Computational maturation of an antibody Fv against a fungal UBP-type domain

The target is a UBP-type domain-containing protein from Mucorales, possibly one domain of a longer chain. Domains of this family are zinc-binding modules, and many of them recognise ubiquitin. The binder is an antibody Fv, a heavy and a light variable domain. Nothing described here has been tested at the bench: the structures and every effect on binding alike are a model's predictions. Residues are numbered sequentially along each chain shown, not by an antibody scheme.

Target sequence: MESSSKAKLPIGFAVEPISDCPHIPETIPLSVSKAPVCANCGDKKENWQCLTCGSILCSRYINGHMSEHSTEAGHSVCLSYSDLSVWCSQCESYIKGSVLQDIKRLAYQAKFGEVVPSAADI

Starting design: VH: QVQLVQSGAEVKKPGSSVKVSCKASGGTFRDYVISWVRQAPGQGLEWMGGIDGLSRTTNYAQKFQGRVTITADESTSTAYMELSSLRSEDTAVYYCARKFREGPLLDFWGQGTLVTVSS VL: DIQMTQSPSSLSASVGDRVTITCRASQSIYAKLNWYQQKPGKAPKLLIYAADILFSGVPSRFSGSGSGTDFTLTISSLQPEDFATYYCQQYFSASLTFGQGTKVEIK

A model of the two together, with the target as the first chain:
């Protein structure tokens, strides 16, 4: 009957991923790159993938092309190739959810060459 | 370029409190989390807690729950860490450091504030 | 809290040696691990983020590897300026934790 356990809450930290982001695309392209390259500047070190259109663009620590894309295209949700975090620019927060697991598993396998068990939560 | 400037060293007696300030410049305060990390003499780094510049939500390491209070004043771009009920083992250098809310790393650190707790 | 355990606590090595420092997390943190260098009297400096990405301006002799619970920082050819203490730090949880540090001394 009980659908979830209550986690002990720390007193007030803000950087926890949210589970109720309304901006996740209804259909997420399930395609990843083993060697991501920023489409705008050619950076290979730190890239994100837009989960609306699949564009691969660099992080704020390089040239910020994913941030520009999010603003210009109105695409809010991107996946980090560095650590598999998912960010929503409209919520201004990291996000989580079961719908994100397939793309995160694919990106993990592309980055590390290992298959993550389907029961594991990335 | 100096981006995080901390208040000066303090000498405190056991049982008292200390409040260390960290003024951030060269950015938009609401884009950052300000974290506090301490280091006792000859010891490692220990995260104490942080404050989200946007939501002002705080998070504290379990070890410091009930003794640490982290606050911020956006109008002055300044974060504060107050540690109460001081003991001699609280003698340490206290660092503030900032992280973009969208990002994984503490990219700028303050110069550190030595707090000495002695009778 | 996620406990981070570094090994060794200290080591001595000669210039030119390959140095390896390990960090183990008490649970999977996937790739959410940073490495810092700290010299005496100074604040820590970021070396590597997301387990294996070299931060801008860091010499290429530094590298990181690992995922899950086991991580490694490698200095391929130790230089005199690499005398420092090295810390790993997880960011999988919003409650950040550091390893206890590894002091590297140059013989």
């Amino acid at each position: 009957m009980e659908s979830s356990s209550k986690a002990k809450l720390p007193i007030g930290f803000a950087v926890e991923p949210i589970s109720d982001c309304p901006h996740i695309p209804e259909t997420i392209p399930l395609s990843v790159s083993k060697a991501p390259v920023c489409a705008n500047c050619g950076d290979k070190k730190e890239n994100w993938q837009c989960l609306t259109c699949g564009s691969i663009l660099c992080s704020r620590y390089i040239n910020g092309h994913m941030s520009e894309h999010s603003t210009e295209a109105g695409h809010s949700v991107c996946l980090s190739y560095s650590d598999l975090s998912v960010w929503c620019s409209q919520c201004e927060s990291y996000i989580k959810g079961s719908v994100l697991q397939d793309i995160k598993r694919l990106a993990y396998q592309a980055k590390f060459g290992e298959v993550v068990p389907s029961a594991a939560d990335i | 370029q100096v981006q995080l400037v901390q208040s000066g060293a303090e000498v405190k007696k056991p049982g008292s409190s200390v409040k260390v300030s960290c003024k951030a410049s060269g950015g938009t305060f609401r884009d950052y989390v300000i974290s506090w990390v301490r280091q006792a003499p000859g010891q490692g780094l220990e995260w104490m807690g942080g404050i989200d510049g946007l939501s002002r939500t705080t998070n504290y390491a379990q070890k410091f729950q009930g003794r640490v209070t982290i606050t911020a004043d956006e109008s002055t771009s300044t974060a504060y860490m107050e540690l109460s009920s001081l003991r001699s083992e609280d003698t340490a250098v206290y660092y503030c450091a900032r992280k973009f809310r969208e990002g994984p790393l503490l990219d700028f650190w303050g110069q550190g504030t030595l707090v000495t707790v002695s009778s | 809290d996620i406990q981070m355990t570094q090994s060794p606590s200290s080591l001595s090595a000669s210039v030119g040696d390959r140095v390896t420092i390990t960090c183990r997390a008490s649970q999977s943190i996937y790739a959410k691990l940073n490495w810092y260098q700290q010299k005496p009297g100074k604040a820590p400096k970021l070396l590597i983020y997301a387990a294996d990405i070299l931060f801008s301006g860091v010499p290429s002799r530094f590298s990181g590897s690992g995922s899950g619970t086991d991580f490694t920082l490698t200095i391929s050819s130790l230089q005199p300026e690499d005398f420092a203490t090295y810390y790993c730090q997880q960011y999988f949880s919003a409650s950040l934790t550091f390893g206890q540090g590894t002091k590297v001394e140059i013989k």

In the modelled complex, the starting design spreads both chains over the target. Heavy Val33, Thr57 and Asn59 rest against the target's N-terminal loop at Gly12 and Phe13, while heavy Leu54 lies on target Glu92. The CDR-H3 loop reaches target Arg60, Tyr61, Trp87, Glu92 and Tyr94, with a salt bridge between heavy Glu102 and target Arg60. The light chain covers the target helix carrying Tyr108, Lys111 and Phe112, the nearby C-terminal residues Asp121 and Ile122, and the loops holding Glu46, Ser82 and Asp83. This design is the first template. Each mutant below is compared with the template of the moment, which changes only when a mutant replaces it.

1. The first mutant combines heavy Gly50Ala with light Tyr30Glu, and predicted binding is greatly reduced. Heavy Gly50, in CDR-H2, only grazes target Phe13. Light Tyr30, in CDR-L1, does more: it lies against target Tyr108 and Ile122, and its side chain hydrogen-bonds to the backbone of Asp121. With both mutations the model no longer settles on a placement at this site, so there are no new contacts to compare. A plausible reason is that glutamate cannot replace the broad, largely nonpolar surface of tyrosine. The template stays.

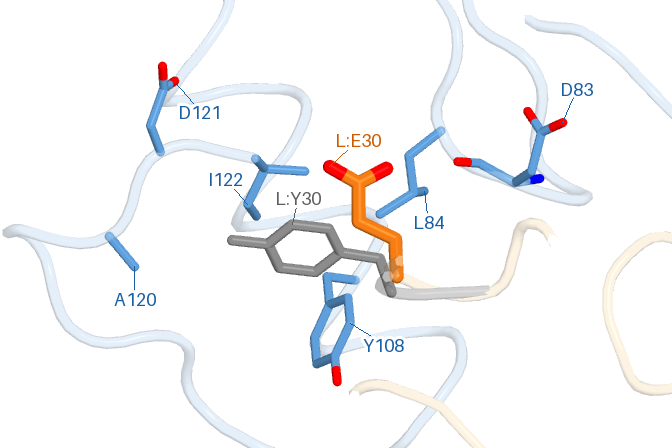
Light Tyr30Glu, laid onto the earlier design's pose, near target Tyr108, Asp121 and Ile122, with the old side chain gray, the new one orange and target residues blue. Here and below, any dashes link polar atoms that lie close in one sampled model; the text goes by what most predictions agree on, which may be fewer bonds.

2. Heavy Asp52Tyr and heavy Leu54Val, both in CDR-H2, are together expected to reduce affinity by a large margin. In the template, Asp52 lightly touches target Ala14 and Leu54 lies on target Glu92. The mutant has no reliable placement, which leaves the new side chains without readable contacts. Tyrosine is much larger than aspartate and may crowd the N-terminal loop, but the pair does not show which mutation matters more. The template is kept.

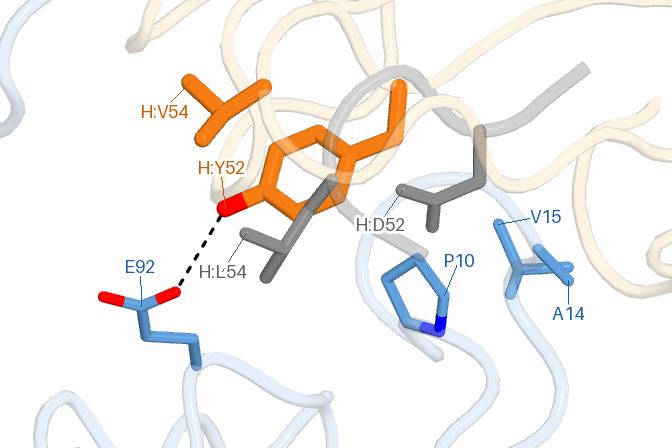
Heavy Asp52Tyr and Leu54Val beside target Pro10, Ala14, Val15 and Glu92.

3. Heavy Phe100Leu is a single mutation in CDR-H3, and it leaves predicted binding essentially unchanged. Phe100 sits against target Arg60 and Tyr61, and Leu100 covers the same two residues. Both side chains are bulky and nonpolar, which probably explains why one can stand in for the other. With no gain to carry forward, the template keeps its phenylalanine.

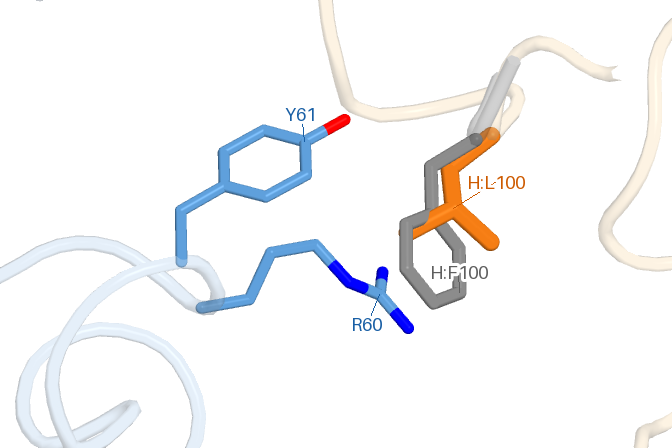
Heavy Phe100Leu at target Arg60 and Tyr61.

4. Heavy Asn59Leu, at the edge of CDR-H2, is predicted to boost binding. Asn59 rests on target Phe13; in the mutant, Leu59 rests on neighbouring Ala14 instead. This stretch of the target's N-terminal loop is largely nonpolar, so leucine is likely to suit it better than the polar amide of asparagine. Because the mutation stands alone, the predicted gain belongs to it. This mutant becomes the new template.

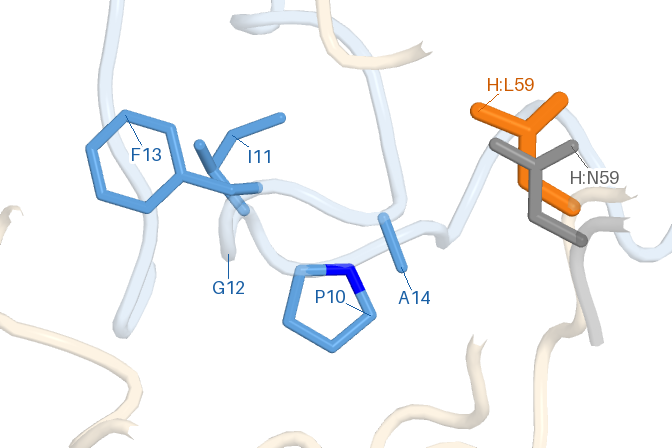
Heavy Asn59Leu near the target loop from Pro10 to Ala14.

5. Light Tyr49His, in the framework, and light Asp52Leu, in CDR-L2, are together expected to hurt binding. Tyr49 both contacts target Glu46 and hydrogen-bonds to it; His49 keeps only the contact. Asp52 forms a salt bridge with target Lys111, whereas Leu52 leans on Phe112. Elsewhere, heavy Asp31 gains a salt bridge with target Arg60, but heavy Arg101 loses its hydrogen bond to the backbone of Glu92. The loss of the charge pair with Lys111 may weigh most, though the two mutations are not separated. The template stands.

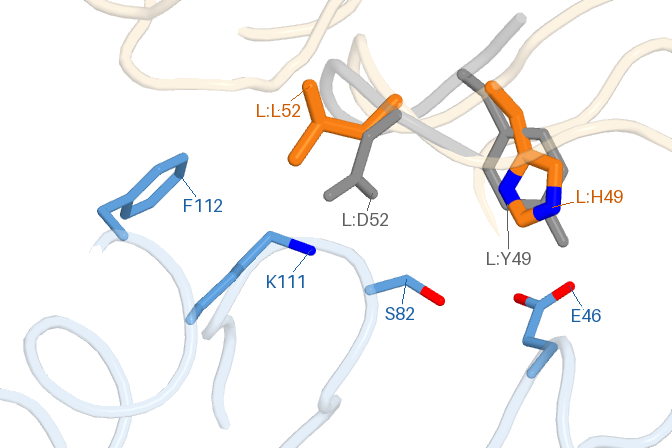
Light Tyr49His and Asp52Leu among target Glu46, Ser82, Lys111 and Phe112.

6. Heavy Arg101Leu and heavy Asp107Tyr, both in CDR-H3, leave predicted binding greatly reduced. The side chain of Arg101 hydrogen-bonds to the backbone of target Glu92, while Asp107 merely brushes target Tyr61. The model finds no dependable position for the mutant, so the interface cannot be compared residue by residue. Leucine cannot make the hydrogen bond that arginine makes, which may be part of the problem; the share due to Tyr107 is unknown. The template is retained.

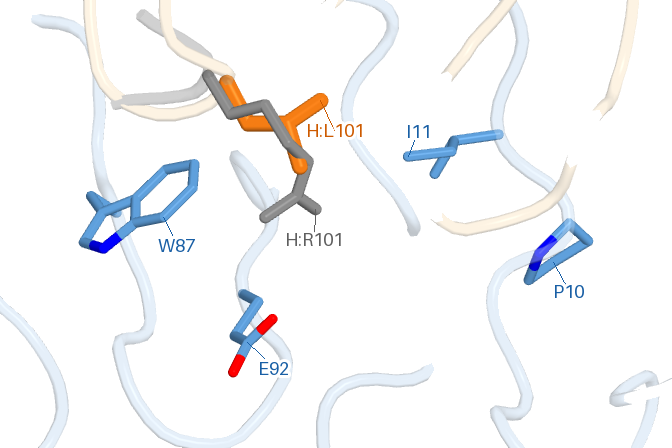
Heavy Arg101Leu near target Pro10, Ile11, Trp87 and Glu92.

7. Heavy Phe100Tyr, in CDR-H3, joins light Phe55Trp, in CDR-L2, and the pair is expected to enhance affinity. Tyr100 covers target Arg60 and Tyr61 just as Phe100 does. Light Phe55 has no lasting contact with the target, but Trp55 reaches Tyr61. The backbone of heavy Glu102 also gains a hydrogen bond to target Arg60. The larger aromatic surface of tryptophan probably helps by adding contact with Tyr61, although neither mutation is tested alone. Both are carried forward in the new template.

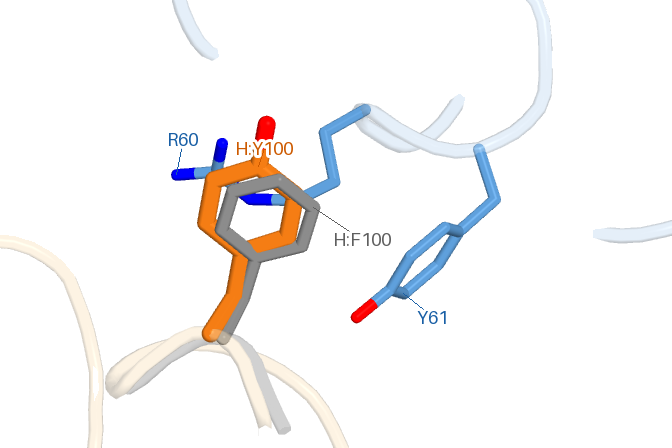
Heavy Phe100Tyr at target Arg60 and Tyr61.

8. Light Phe92Tyr and light Ala94Ser, both in CDR-L3, leave predicted binding about the same. Phe92 has no stable partner on the target, whereas the side chain of Tyr92 hydrogen-bonds to the backbone of Asp121. Ala94 lightly touches the stretch from Phe13 to Glu16, and Ser94 forms a hydrogen bond to Glu16. Heavy Lys99 and light Ser67 also gain contacts, with target Val15 and Tyr108 respectively. The contacts alone do not explain why these additions bring no predicted benefit. The template does not change.

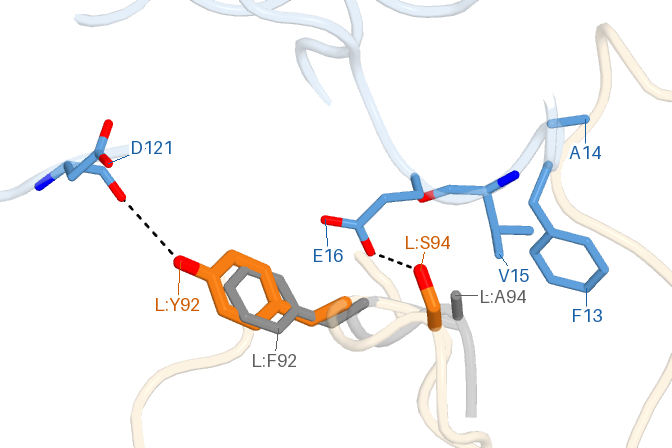
Light Phe92Tyr and Ala94Ser near target Phe13, Val15, Glu16 and Asp121.

9. Heavy Glu102Asp, in CDR-H3, and light Ile53Thr, in CDR-L2, are together predicted to diminish binding strongly. Glu102 bridges to target Arg60 and lies against Trp48 and Trp87. Asp102 keeps the salt bridge and the contact with Trp87 but loses Trp48, and its backbone hydrogen bond moves from Arg60 to Tyr94. Light Ile53 rests on target Glu46 and Ser82, while Thr53 makes only faint contact with Lys45 and Ser82. Both new side chains are smaller, which may leave the surface less well covered. The template remains.

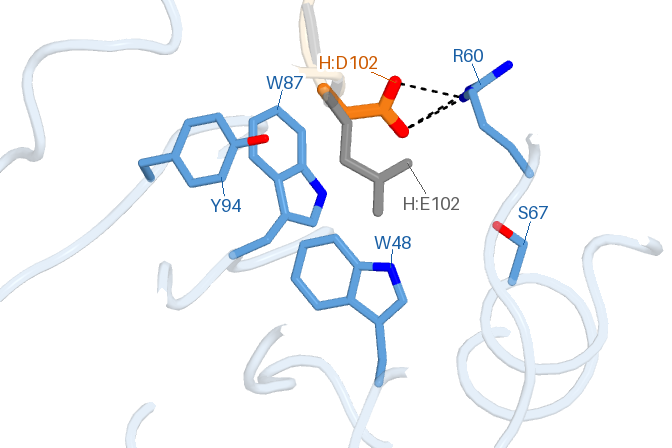
Heavy Glu102Asp among target Trp48, Arg60, Trp87 and Tyr94.

10. Light Ile53Thr appears again, now with light Phe92Tyr, and predicted binding is again greatly reduced. Thr53 only skims target Lys45, Ser82 and Lys111, in place of the firmer contact Ile53 has with Glu46 and Ser82. This time Tyr92 does not reach the backbone of Asp121 and just touches Val15. Light Lys32 also loses its contact with target Asp83. Since Phe92Tyr does no predicted harm beside Ala94Ser, suspicion falls on the smaller, more polar Thr53, but no mutant isolates it. The template holds.

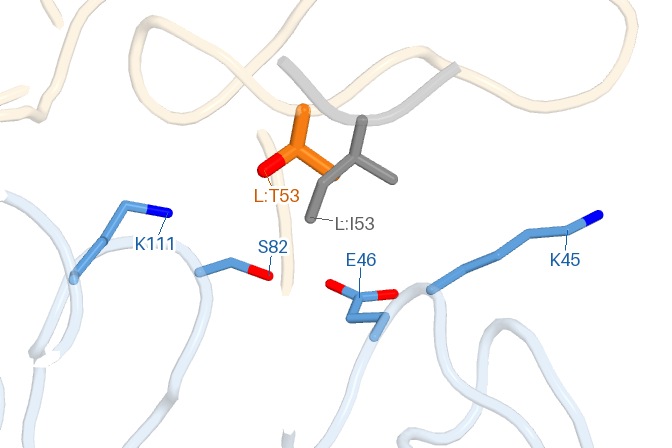
Light Ile53Thr near target Lys45, Glu46, Ser82 and Lys111.

11. Light Ala51Val, in CDR-L2, and light Phe92Tyr, in CDR-L3, give improved predicted binding. Ala51 has no steady contact with the target, but Val51 lies against Phe112. The side chain of Tyr92 again hydrogen-bonds to the backbone of Asp121. Light Tyr30 gains contact with Asp121, and light Ser67 a hydrogen bond to Tyr108. Valine's extra nonpolar bulk beside Phe112 is a likely contributor, yet the credit must be shared. This mutant becomes the template, with both mutations carried forward.

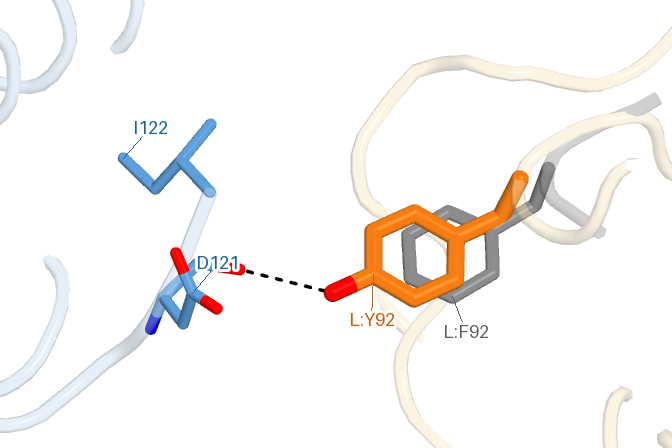
Light Phe92Tyr near target Asp121 and Ile122.

12. Heavy Asp52Glu, in CDR-H2, with heavy Asp107Asn, in CDR-H3, is expected to reduce affinity sharply. In the present template, Asp52 lies on target Phe13 and its side chain hydrogen-bonds to the backbone of Ala14. Glu52 shifts to Pro10 and Gly12, with its hydrogen bond now to the backbone of Gly12. Residue 107 grazes target Tyr61 either way. Heavy Arg101 loses its bond to the backbone of Glu92, and heavy Glu102 its contact with Trp48. The charge at position 52 is conserved, so the extra length of glutamate may be what disturbs the fit. The template stays.

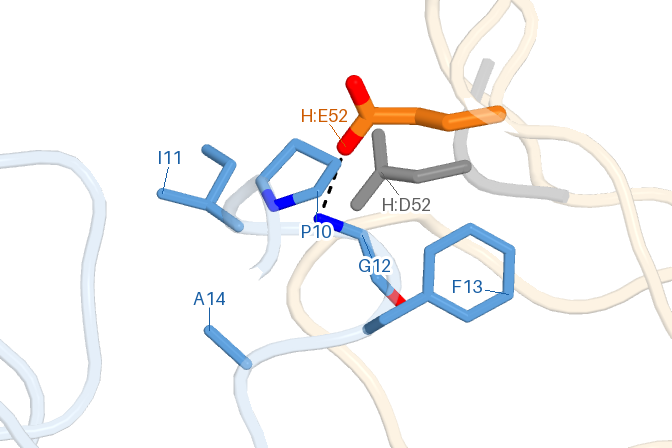
Heavy Asp52Glu beside the target loop from Pro10 to Ala14.

13. Heavy Glu102Trp, a single mutation in CDR-H3, greatly diminishes predicted binding. Glu102 has a salt bridge with target Arg60 and contacts Trp48 and Trp87. Trp102 keeps Trp87 but loses both the salt bridge and Trp48. Nearby, heavy Tyr100 no longer rests on target Tyr61. Tryptophan carries no charge to pair with Arg60, which probably outweighs its aromatic surface. As nothing else is changed, the predicted loss can be assigned to this mutation. The template is unaltered.

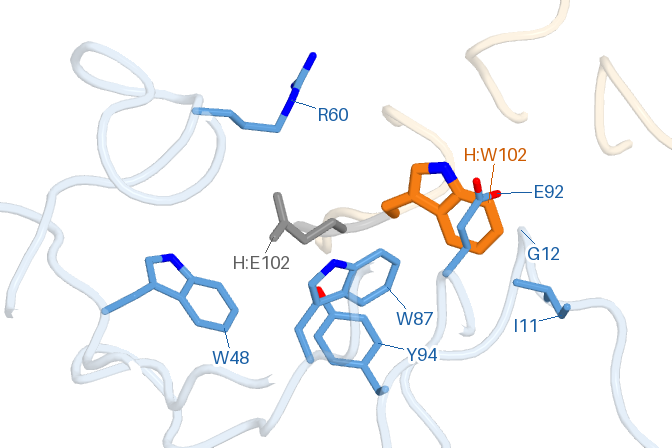
Heavy Glu102Trp near target Trp48, Arg60, Trp87 and Tyr94.

14. Heavy Ile51Asn, in CDR-H2, and light Tyr30Asn, in CDR-L1, are together expected to hurt binding badly. Ile51 has only a marginal contact with target Phe13, but Tyr30 now spans Tyr108, Ala120, Asp121 and Ile122. The mutant gives no trustworthy placement, and so no new contacts. Asparagine is smaller and more polar than either residue it replaces, and at position 30 it probably cannot cover the same surface. The mutant is set aside.

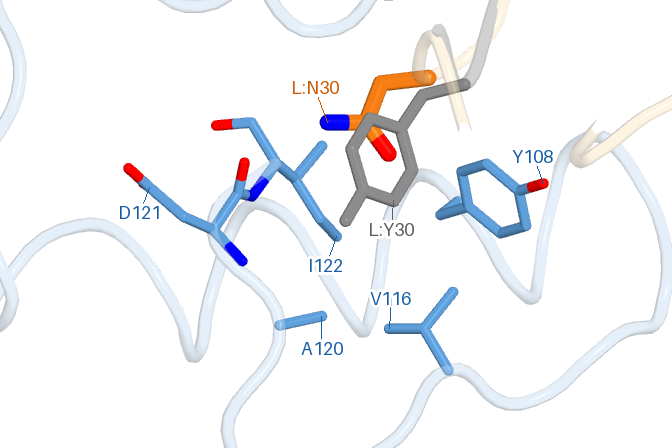
Light Tyr30Asn, laid onto the earlier design's pose, near target Tyr108, Val116, Ala120, Asp121 and Ile122.

15. Heavy Tyr100Gly and heavy Glu102Asp, both in CDR-H3, reduce predicted binding. Tyr100 lies on target Arg60 and Tyr61, while Gly100 scarcely meets Arg60. Asp102 behaves as before: it keeps the salt bridge with Arg60 and the contact with Trp87 but gives up Trp48. Glycine has no side chain with which to cover Tyr61, a likely cause of part of the loss. The template is kept.

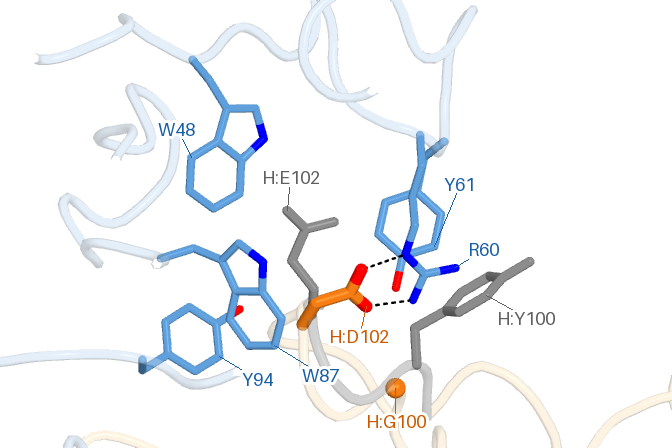
Heavy Tyr100Gly and Glu102Asp among target Trp48, Arg60, Tyr61, Trp87 and Tyr94.

16. Heavy Ser55Gly, in CDR-H2, and light Lys32Gln, in CDR-L1, bring a large predicted loss of binding. The side chain of Ser55 hydrogen-bonds to the backbone of target Gly12, and Gly55 has no steady contact at all. Light Gln32 still lies on target Asp83 and adds a hydrogen bond to its backbone. Heavy Arg101 and light Tyr92 lose their hydrogen bonds to the backbones of Glu92 and Asp121. Glycine cannot replace serine's hydroxyl, though lysine's lost positive charge near Asp83 could also matter. The template stands.

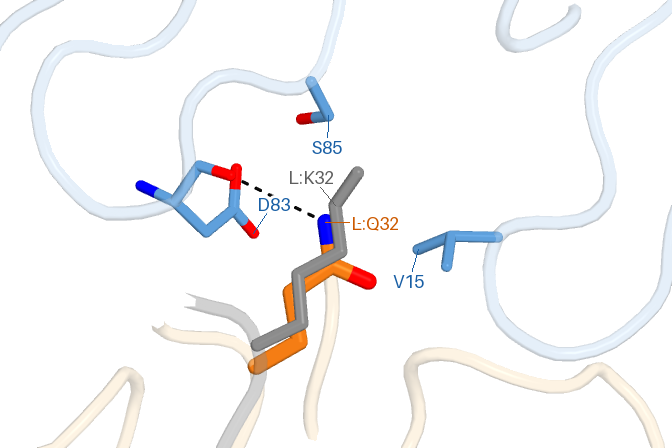
Light Lys32Gln near target Val15, Asp83 and Ser85.

17. Light Tyr30Pro, in CDR-L1, and light Tyr92Phe, in CDR-L3, leave predicted binding much as it was. Pro30 retains contact with target Tyr108 and Ile122 but not with Ala120 or Asp121. Phe92 loses the hydrogen bond to the backbone of Asp121 and barely meets that residue. Light Ala31 and Ala50 gain contacts with target Lys111, while light Ser67 loses its hydrogen bond to Tyr108. Proline keeps some nonpolar cover on the helix, which may be why the change is tolerated. The template is not replaced.

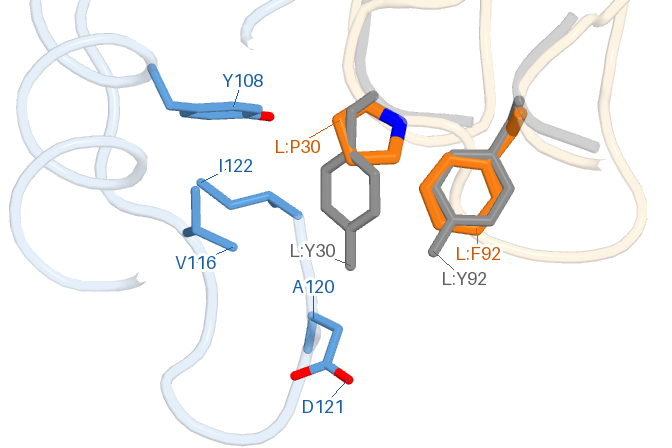
Light Tyr30Pro and Tyr92Phe near target Tyr108, Ala120, Asp121 and Ile122.

The template set by heavy Asn59Leu, then by heavy Phe100Tyr with light Phe55Trp, then by light Ala51Val with light Phe92Tyr, is therefore the best design overall. Its predicted binding is far better than that of the starting design, and its modelled interface is confident.

Final design: VH: QVQLVQSGAEVKKPGSSVKVSCKASGGTFRDYVISWVRQAPGQGLEWMGGIDGLSRTTLYAQKFQGRVTITADESTSTAYMELSSLRSEDTAVYYCARKYREGPLLDFWGQGTLVTVSS VL: DIQMTQSPSSLSASVGDRVTITCRASQSIYAKLNWYQQKPGKAPKLLIYAVDILWSGVPSRFSGSGSGTDFTLTISSLQPEDFATYYCQQYYSASLTFGQGTKVEIK

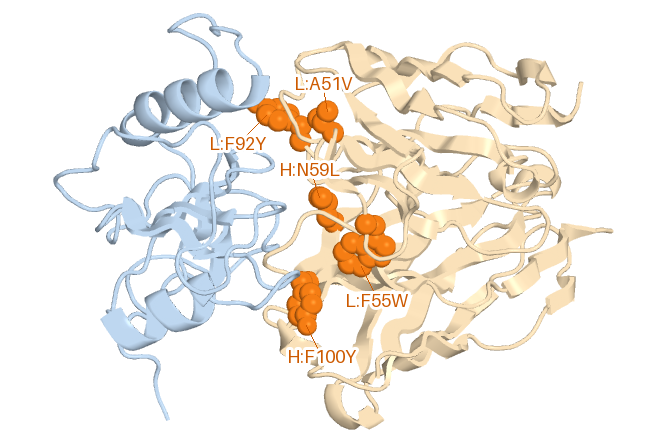
The whole final complex, with the target pale blue, the binder pale orange and the side chains that differ from the starting design as orange spheres.

What this target wants from a binder, as far as the predictions go, is a mixture of nonpolar cover and a few well-placed polar groups. Against the N-terminal loop, they favor leucine at heavy 59, the clearest gain because it is tested alone. They also favor keeping aspartate at heavy 52, where both tyrosine and glutamate accompany large losses, and serine at heavy 55, though each of these was changed only alongside another residue.

At target Arg60 and the neighbouring tryptophans, heavy 102 calls for glutamate. Tryptophan alone is strongly unfavorable, and the shorter aspartate appears only in losing pairs. Heavy 100 needs a bulky side chain over Arg60 and Tyr61: phenylalanine and leucine are predicted to be equivalent, tyrosine belongs to an improved pair, and glycine to a weakened one. Arginine at heavy 101 appears worth keeping for its bond to the backbone of Glu92, with the doubt that its replacement was paired.

On the light chain, the predictions favor nonpolar cover at position 30, where tyrosine and proline are accepted but glutamate and asparagine accompany large losses. Isoleucine looks preferable to threonine at 53, and aspartate at 52 can pair with Lys111. Tryptophan at 55 and valine at 51 add contacts with Tyr61 and Phe112, but each shares its gain with a partner. Tyrosine at 92 is optional on this evidence, since its results vary with the accompanying mutation. The changes to avoid are those that shorten or neutralise the acid facing Arg60, strip bulk from the side chains over Tyr61, or place small polar groups where the light chain needs nonpolar cover.